# Shaping a nanobody against a BolA family regulator

How does a binder grip a surface where greasy side chains lie among polar and charged ones? It must cover the leucines and isoleucine without leaving a neighbouring arginine or asparagine short of partners. That is the problem at this largely helical site on a BolA family transcriptional regulator from Gammaproteobacteria.

The target: MNEQDLMQRIKEIYPDAEISVAGESCSFEVNVTTPAFADMKSLQRQRSILTLFNQEIASGELHALTIRAKTPDEVAAS

The starting nanobody: QVQLVESVGGLVQPGDSLRLSCAASGPFFSDLDVAWFRQVPGKEREFVSHISADGGTNYADSVEGRFTISRDSAKRTVYLQMNTLAPEDTAAYYCAAIIYVDDDYDKASLYVSWGQGTLVTVSS

In silico complex, binder last:
């Protein structure tokens, strides 16, 4: 699993998201920013992204994924 | 890698109780939905019970009131307490896991990690 694969899979469910990815091999950190999160609680946002990688987590291809999911307004306020 | 190991099952008499455990190793235990399925040779796997990552529980009608599913995060283990066992409960029992499942918790095809199974025999 590489950074491009992570970004592409997330973009399929949040096509307007701004995504940055750090890490490599089997451990990644993703920052996902989209107005689509406005009606979602933080846990719902993280779950929607984490479920995309069930197969890779089960197989051990992905060992760790840290998810920071915010709206553009939340990013601006921080 | 997510790995699941069931406890040793057993041979019991009708009306007895037995507790199965499913020990999980690997990452993301707190995000796992875990279910028990059972299978009699020659039949499809049958849903038994489910516990969500958040602690919500669901049961098949045939076991509700007799079986209790629970989880212990410190031991990274899910338990199935089986009370009032009957011969029709005889089967191979499997634990299965997936990161978050919604309404389809009773669909075996959705689960991505599986234990090797353990045999429970209730004498007739």
């Amino acid at each position: 699993m590489n950074e491009q694969d992570l970004m592409q899979r997330i973009k399929e469910i949040y096509p307007d998201a701004e995504i940055s990815v750090a890490g490599e091999s089997c451990s990644f950190e993703v920052n996902v920013t989209t107005p689509a999160f406005a009606d979602m609680k933080s846990l719902q946002r993280q779950r929607s992204i984490l479920t995309l990688f069930n197969q890779e987590i089960a197989s051990g291809e992905l060992h760790a994924l840290t998810i920071r999911a915010k709206t553009p307004d939340e990013v601006a306020a921080s | 890698q997510v790995q699941l190991v069931e406890s040793v099952g057993g041979l019991v008499q009708p009306g007895d109780s037995l507790r199965l455990s499913c020990a999980a190793s690997g990452p993301f235990f707190s995000d796992l939905d875990v279910a028990w399925f059972r299978q009699v040779p020659g039949k499809e796997r049958e849903f038994v019970s489910h516990i969500s990552a958040d602690g919500g529980t669901n049961y098949a009608d045939s076991v509700e009131g007799r079986f209790t599913i629970s989880r212990d995060s410190a031991k990274r283990t899910v338990y199935l307490q089986m009370n009032t066992l009957a011969p029709e409960d005889t089967a191979a029992y499997y634990c299965a896991a997936i990161i978050y499942v919604d309404d389809d918790y009773d669909k075996a095809s959705l689960y991505v990690s599986w234990g090797q199974g353990t045999l429970v025999t209730v004498s007739s």

All structures and binding effects here are computed; none has been measured. Numbering runs sequentially along each chain and follows no antibody scheme. Every replacement is made in the nanobody, and each variant is compared with its parent, the best design so far.

## 1. Positions 28 and 100

What happens with F28→I in CDR1 and Y100→Q in CDR3? F28 rests against the target's L50, I57 and A64, while Y100 lies against its R47 and T51.

The variant is predicted to bind worse and cannot be placed reliably. Losing two aromatic rings probably removes useful surface, though either replacement could be responsible.

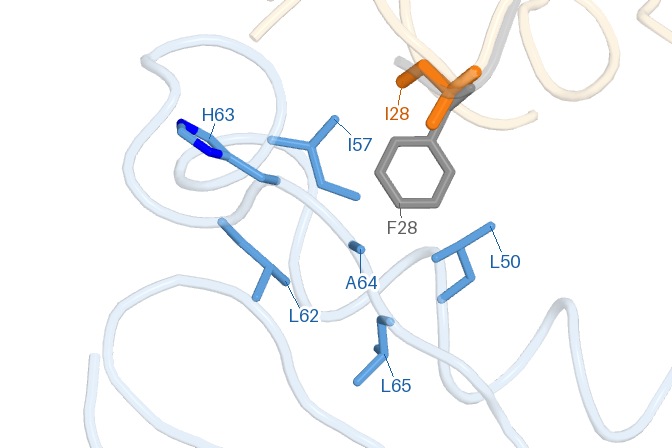
F28→I overlaid on the parent's pose near target L50, I57 and A64, with the old side chain gray, the new one orange and target residues blue. Throughout, dashed lines are the polar contacts of just the one model drawn; the description keeps to bonds found in a majority of the models.

## 2. Position 98

How does I98→T fare in CDR3, where the isoleucine leans on the target's N54?

It ranks lower, with no dependable binding pose. Threonine is smaller and more polar, but no contacts are available to explain the result.

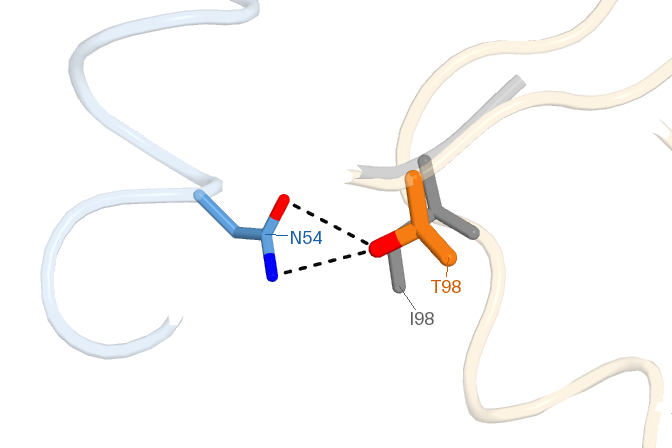
I98→T beside target N54.

## 3. Positions 28 and 99

What about F28→R with I99→P? F28 covers the hydrophobic patch around target I57. I99, in CDR3, touches the target's L50, N54 and I57 and makes a backbone hydrogen bond to N54.

The pair is predicted to be deleterious, and the pose becomes uncertain. Arginine brings charge to a greasy surface, while proline restricts the backbone and removes its NH; either could hurt.

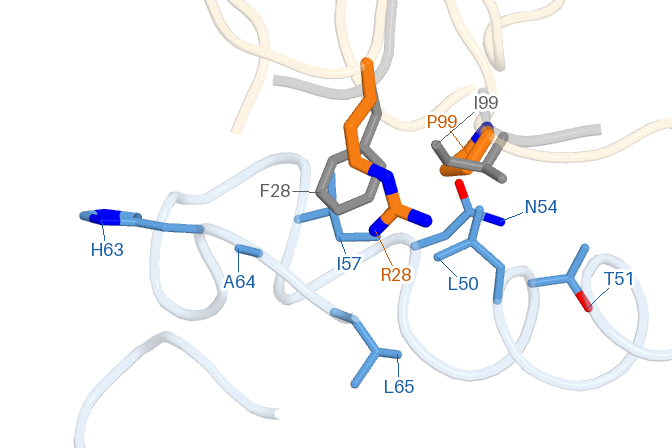
F28→R and I99→P overlaid on the parent's pose near target L50, N54 and I57.

## 4. Positions 99, 100 and 112

Suppose CDR3 takes I99→D, Y100→Q and V112→F together? The first two old residues span the target from R47 to I57, and V112 meets its Q55 and A58.

Predicted binding worsens, and no convincing complex emerges. Burying aspartate beside target L50 and I57 is a plausible cost, but the three effects cannot be separated.

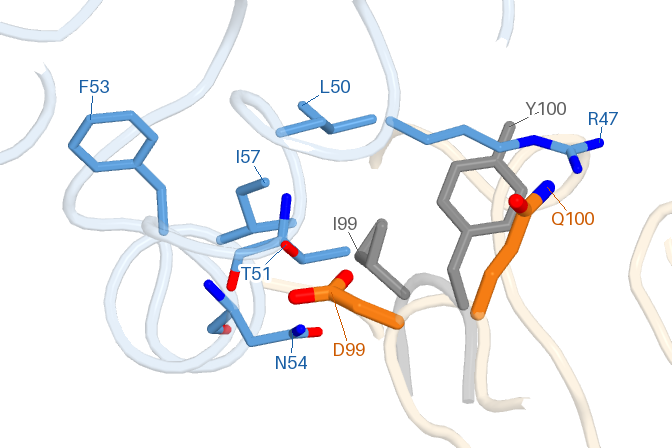
I99→D and Y100→Q overlaid on the parent's pose near target R47, L50 and I57.

## 5. Positions 99 and 113

What follows from I99→Q and S113→F in CDR3? I99 sits against the target's L50, N54 and I57, whereas S113 only grazes its A58.

This variant ranks lower and lacks a trustworthy pose. Glutamine may be too polar for the isoleucine's place, or the new ring may crowd the edge of the site.

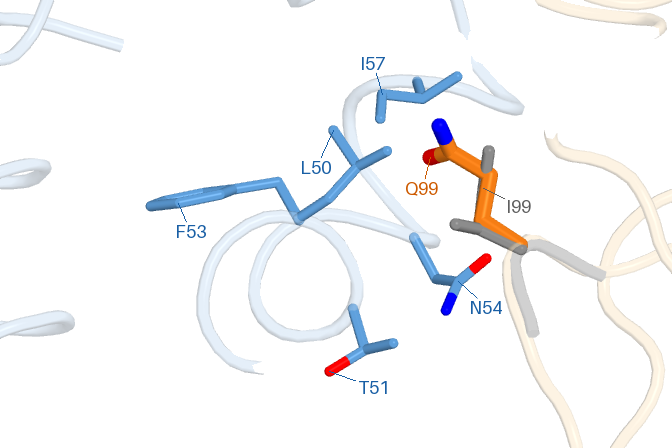
I99→Q overlaid on the parent's pose near target L50, N54 and I57.

## 6. Positions 28, 31 and 100

How do F28→P, D31→N and Y100→W work together? F28 and its CDR1 neighbour D31 both touch target L50, and Y100 meets target R47 and T51.

The combination is predicted to bind worse, with its placement unresolved. Proline may lack the ring's reach and distort CDR1, though the other replacements could contribute.

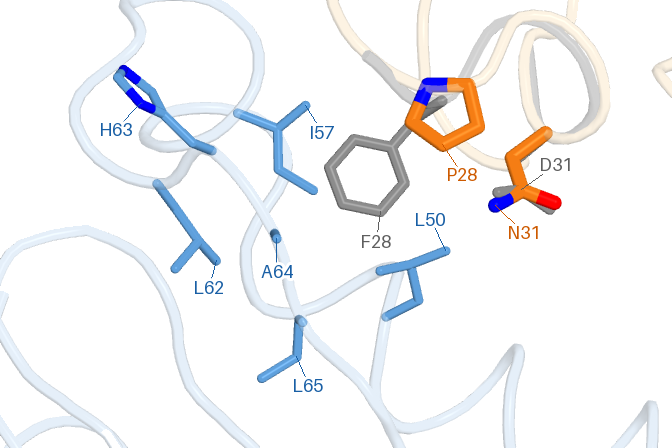
F28→P and D31→N overlaid on the parent's pose near target L50, I57 and A64.

## 7. Position 54

What does D54→R do in CDR2, where the aspartate forms a salt bridge with the target's R47?

The charge reversal is predicted to be deleterious, and no reliable pose remains. It likely turns an attraction into repulsion between two arginines.

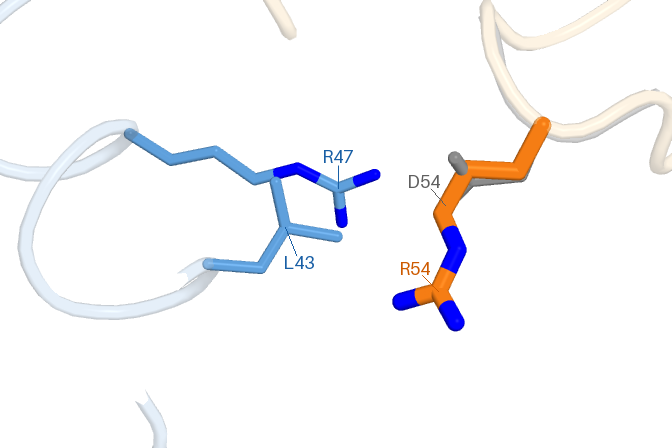
D54→R overlaid on the parent's pose near target L43 and R47.

## 8. Positions 31, 53 and 101

What comes of D31→F, A53→P and V101→T? D31 touches target L50, while A53 in CDR2 and V101 in CDR3 make no lasting contact with the target.

The variant is predicted to bind better and becomes the parent. F31 spreads across the target's L43, Q46, R47 and L50 and makes a backbone hydrogen bond to R47. P53 presses against that arginine, and T101 brushes it.

Elsewhere, the salt bridge to target R47 passes from the nanobody's D54 to its D33. I99 gains contact with target R47 and T51, while V112 leaves target Q55. Enclosing the arginine's hydrocarbon stem while pairing its charge probably helps, although no single replacement can be credited.

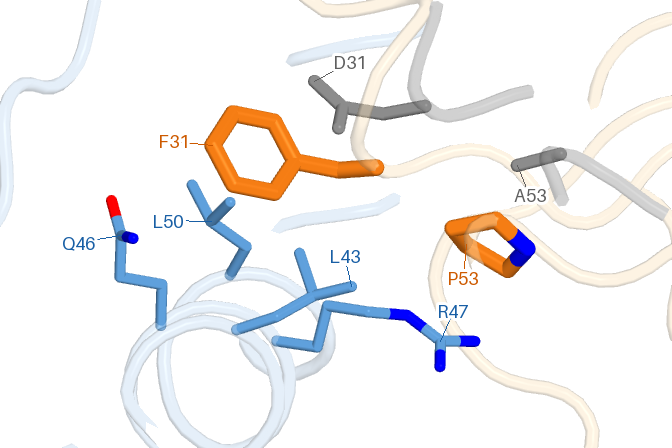
D31→F and A53→P with target L43, Q46, R47 and L50.

## 9. Position 53

What is the effect of P53→S, given that the proline lies against target R47?

Serine ranks lower and scarcely reaches the arginine. F31 loses its hydrogen bond to R47, I99 its contact there, and F28 its contact with target H63. Proline's rigid ring may therefore support the wider arrangement.

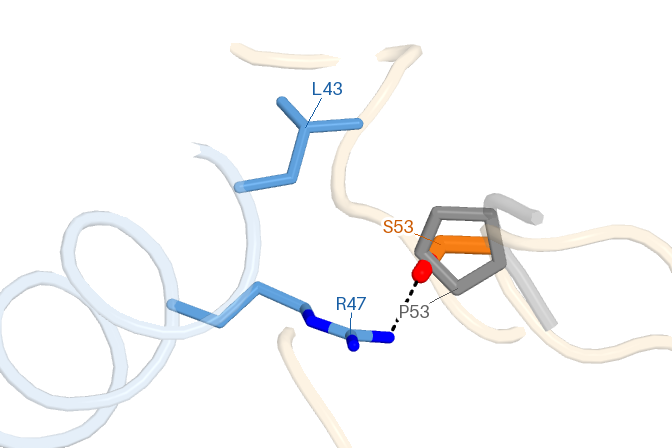
P53→S near target L43 and R47.

## 10. Position 27

And P27→Q in CDR1, where the proline just skims the target's H63?

It is predicted to be neutral, so the parent stays. Glutamine lightly touches target H63 and A64, and the nanobody's V2 gains a backbone hydrogen bond with target I57. These additions bring no evident benefit, perhaps because they lie at the rim.

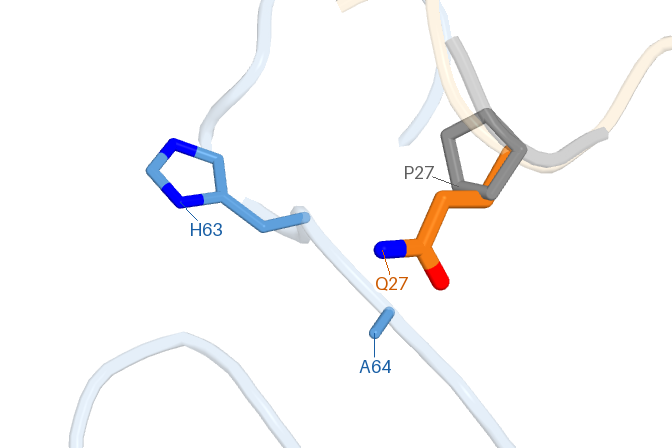
P27→Q beside target H63 and A64.

## 11. Position 53

What if P53→D puts a negative charge where proline contacts target R47?

The variant is predicted to bind worse. D53 does form a salt bridge with R47, but D33 loses its own, F31 loses its hydrogen bond, and F28 leaves target H63. As with serine, giving up proline seems to unsettle neighbouring contacts, and the new ion pair does not compensate.

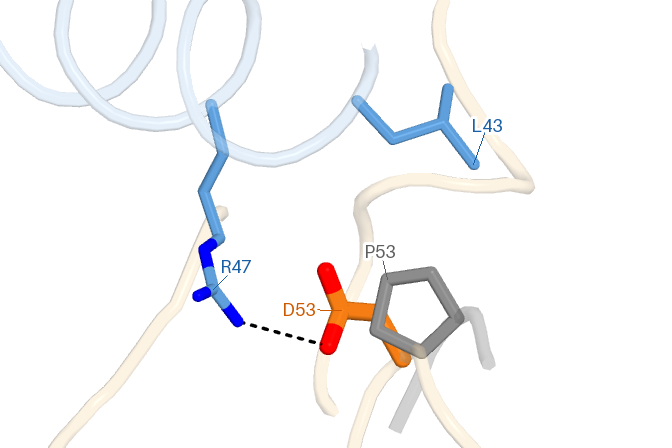
P53→D near target L43 and R47.

## 12. Positions 28 and 98

Where do F28→V and I98→Q lead? F28 now touches the target's L50, I57, H63 and A64, and I98 rests on its N54.

The pair ranks far lower and cannot be positioned with confidence. Valine probably leaves much of the patch uncovered, but glutamine's share is unknown.

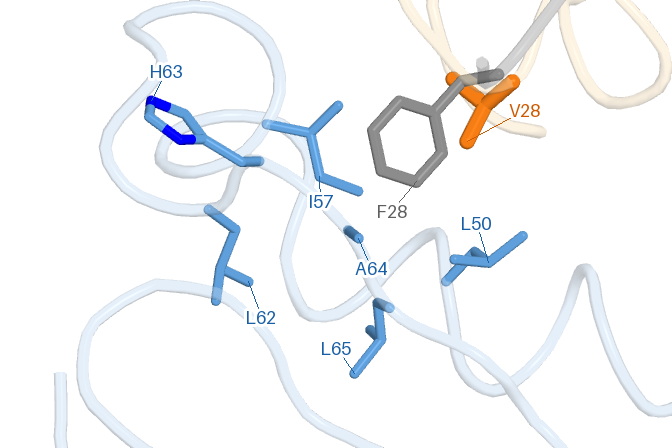
F28→V near target L50, I57, H63 and A64.

## 13. Position 28

How does F28→W alone change the fit against target L50, I57, H63 and A64?

Tryptophan is predicted to bind far better and is carried forward. It keeps I57, H63 and A64 but gives up L50. The gain thus involves no new partner residue; the broader ring may simply cover the patch more snugly.

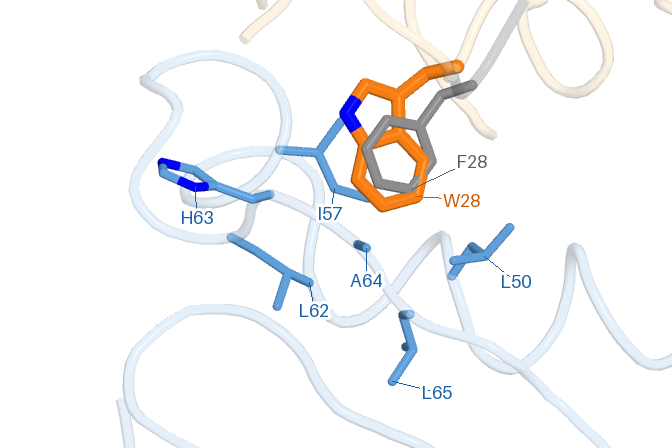
F28→W near target L50, I57, H63 and A64.

## 14. Positions 30 and 98

What happens when S30→R in CDR1 accompanies I98→T? S30 grazes the target's L43, and I98 leans on its N54.

Together they are predicted to be beneficial, giving a new parent. R30 brushes target L43 and Q46, while T98 hydrogen-bonds to N54, a natural pairing of hydroxyl and amide. Yet I98→T alone ranked lower in the starting design. Either the remodelled interface now suits threonine, or R30 supplies the gain.

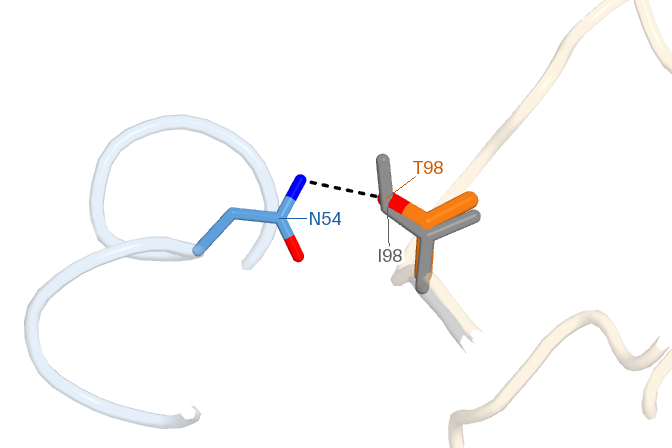
I98→T beside target N54.

## 15. Positions 28 and 31

What do W28→F and F31→Y do together? W28 covers the target's I57, H63 and A64. F31 contacts its L43, Q46, R47 and L50 and hydrogen-bonds to R47.

The variant ranks lower. Y31 preserves those interactions and F28 even adds target L65, but the nanobody's Q1 loses a backbone hydrogen bond with target I57. Given variant 13, losing tryptophan is the likelier cause; tyrosine's own effect is unclear.

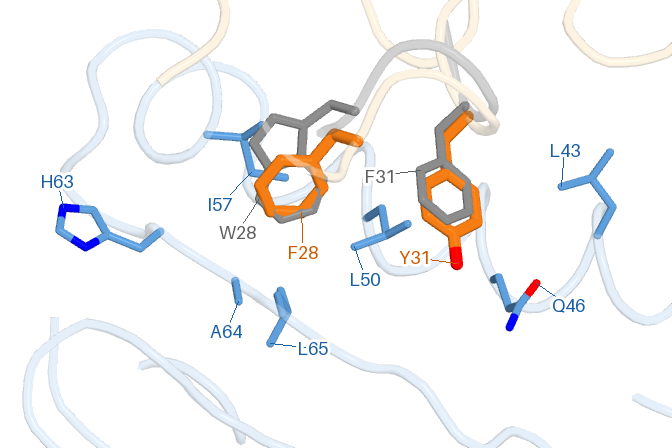
W28→F and F31→Y near target L43, L50, I57 and H63.

## 16. Position 100

What about Y100→W alone, where tyrosine lies against target R47 and T51?

This replacement is predicted to be deleterious. Tryptophan touches the same two residues, so the contacts do not explain the loss.

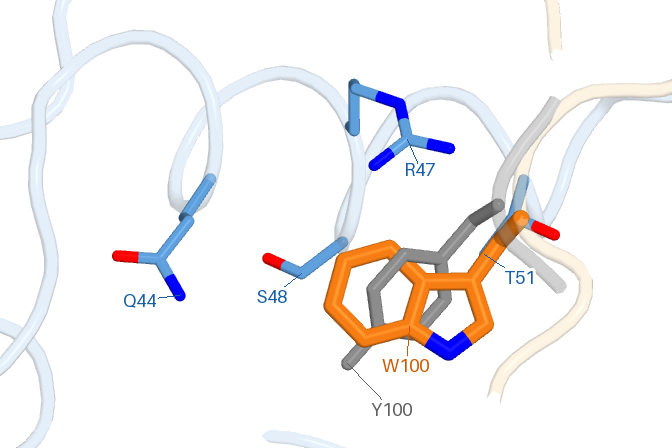
Y100→W near target R47 and T51.

## 17. Positions 28, 31 and 99

How do W28→E, F31→Y and I99→S fare? W28 covers the patch around target I57, and F31 the stretch from L43 to L50. I99 touches target R47, L50, T51 and I57, with backbone hydrogen bonds to T51 and N54.

Predicted binding is far worse, and no credible pose is found. Glutamate and serine probably strip away much of the hydrophobic contact, though neither is tested alone.

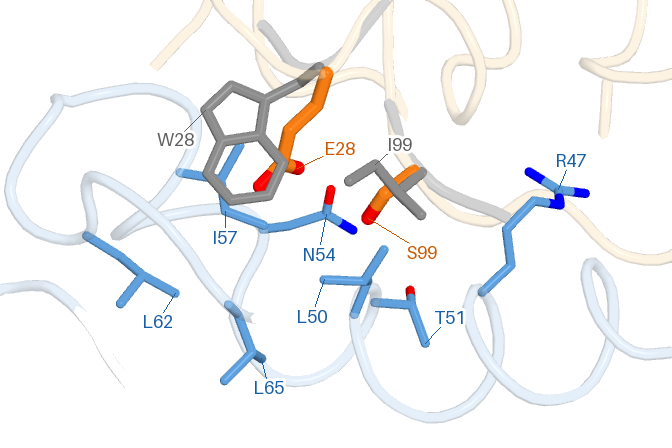
I99→S and W28→E overlaid on the parent's pose near target L50, N54 and I57.

## What this target wants

Variant 14 is the best overall, carrying F28→W, S30→R, D31→F, A53→P, I98→T and V101→T. It ranks far higher than the start, and its interface is predicted with confidence.

Its sequence: QVQLVESVGGLVQPGDSLRLSCAASGPWFRFLDVAWFRQVPGKEREFVSHISPDGGTNYADSVEGRFTISRDSAKRTVYLQMNTLAPEDTAAYYCAATIYTDDDYDKASLYVSWGQGTLVTVSS

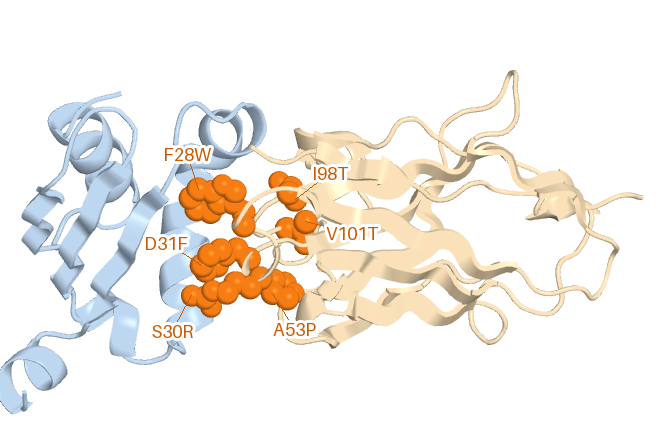
The final complex, with the target pale blue, the nanobody pale orange and the changed side chains as orange spheres.

The predictions favor a broad aromatic at nanobody position 28, best of all tryptophan, over the target's I57, H63 and A64. Around target R47 they favor an enclosure of F31, P53 and Y100, with D33 pairing the charge. The nanobody's I99 links these regions through hydrophobic contact and backbone hydrogen bonds. Its T98 can partner target N54 in this setting, while framework residues Q1 and V2 bond to the backbone of target I57 and A58.

The predictions argue against positive charge at nanobody position 54, serine or aspartate in place of P53, and tryptophan at 100. Non-aromatic residues at 28 and polar residues or proline at 99 also look unfavorable, although these were tried only alongside other replacements.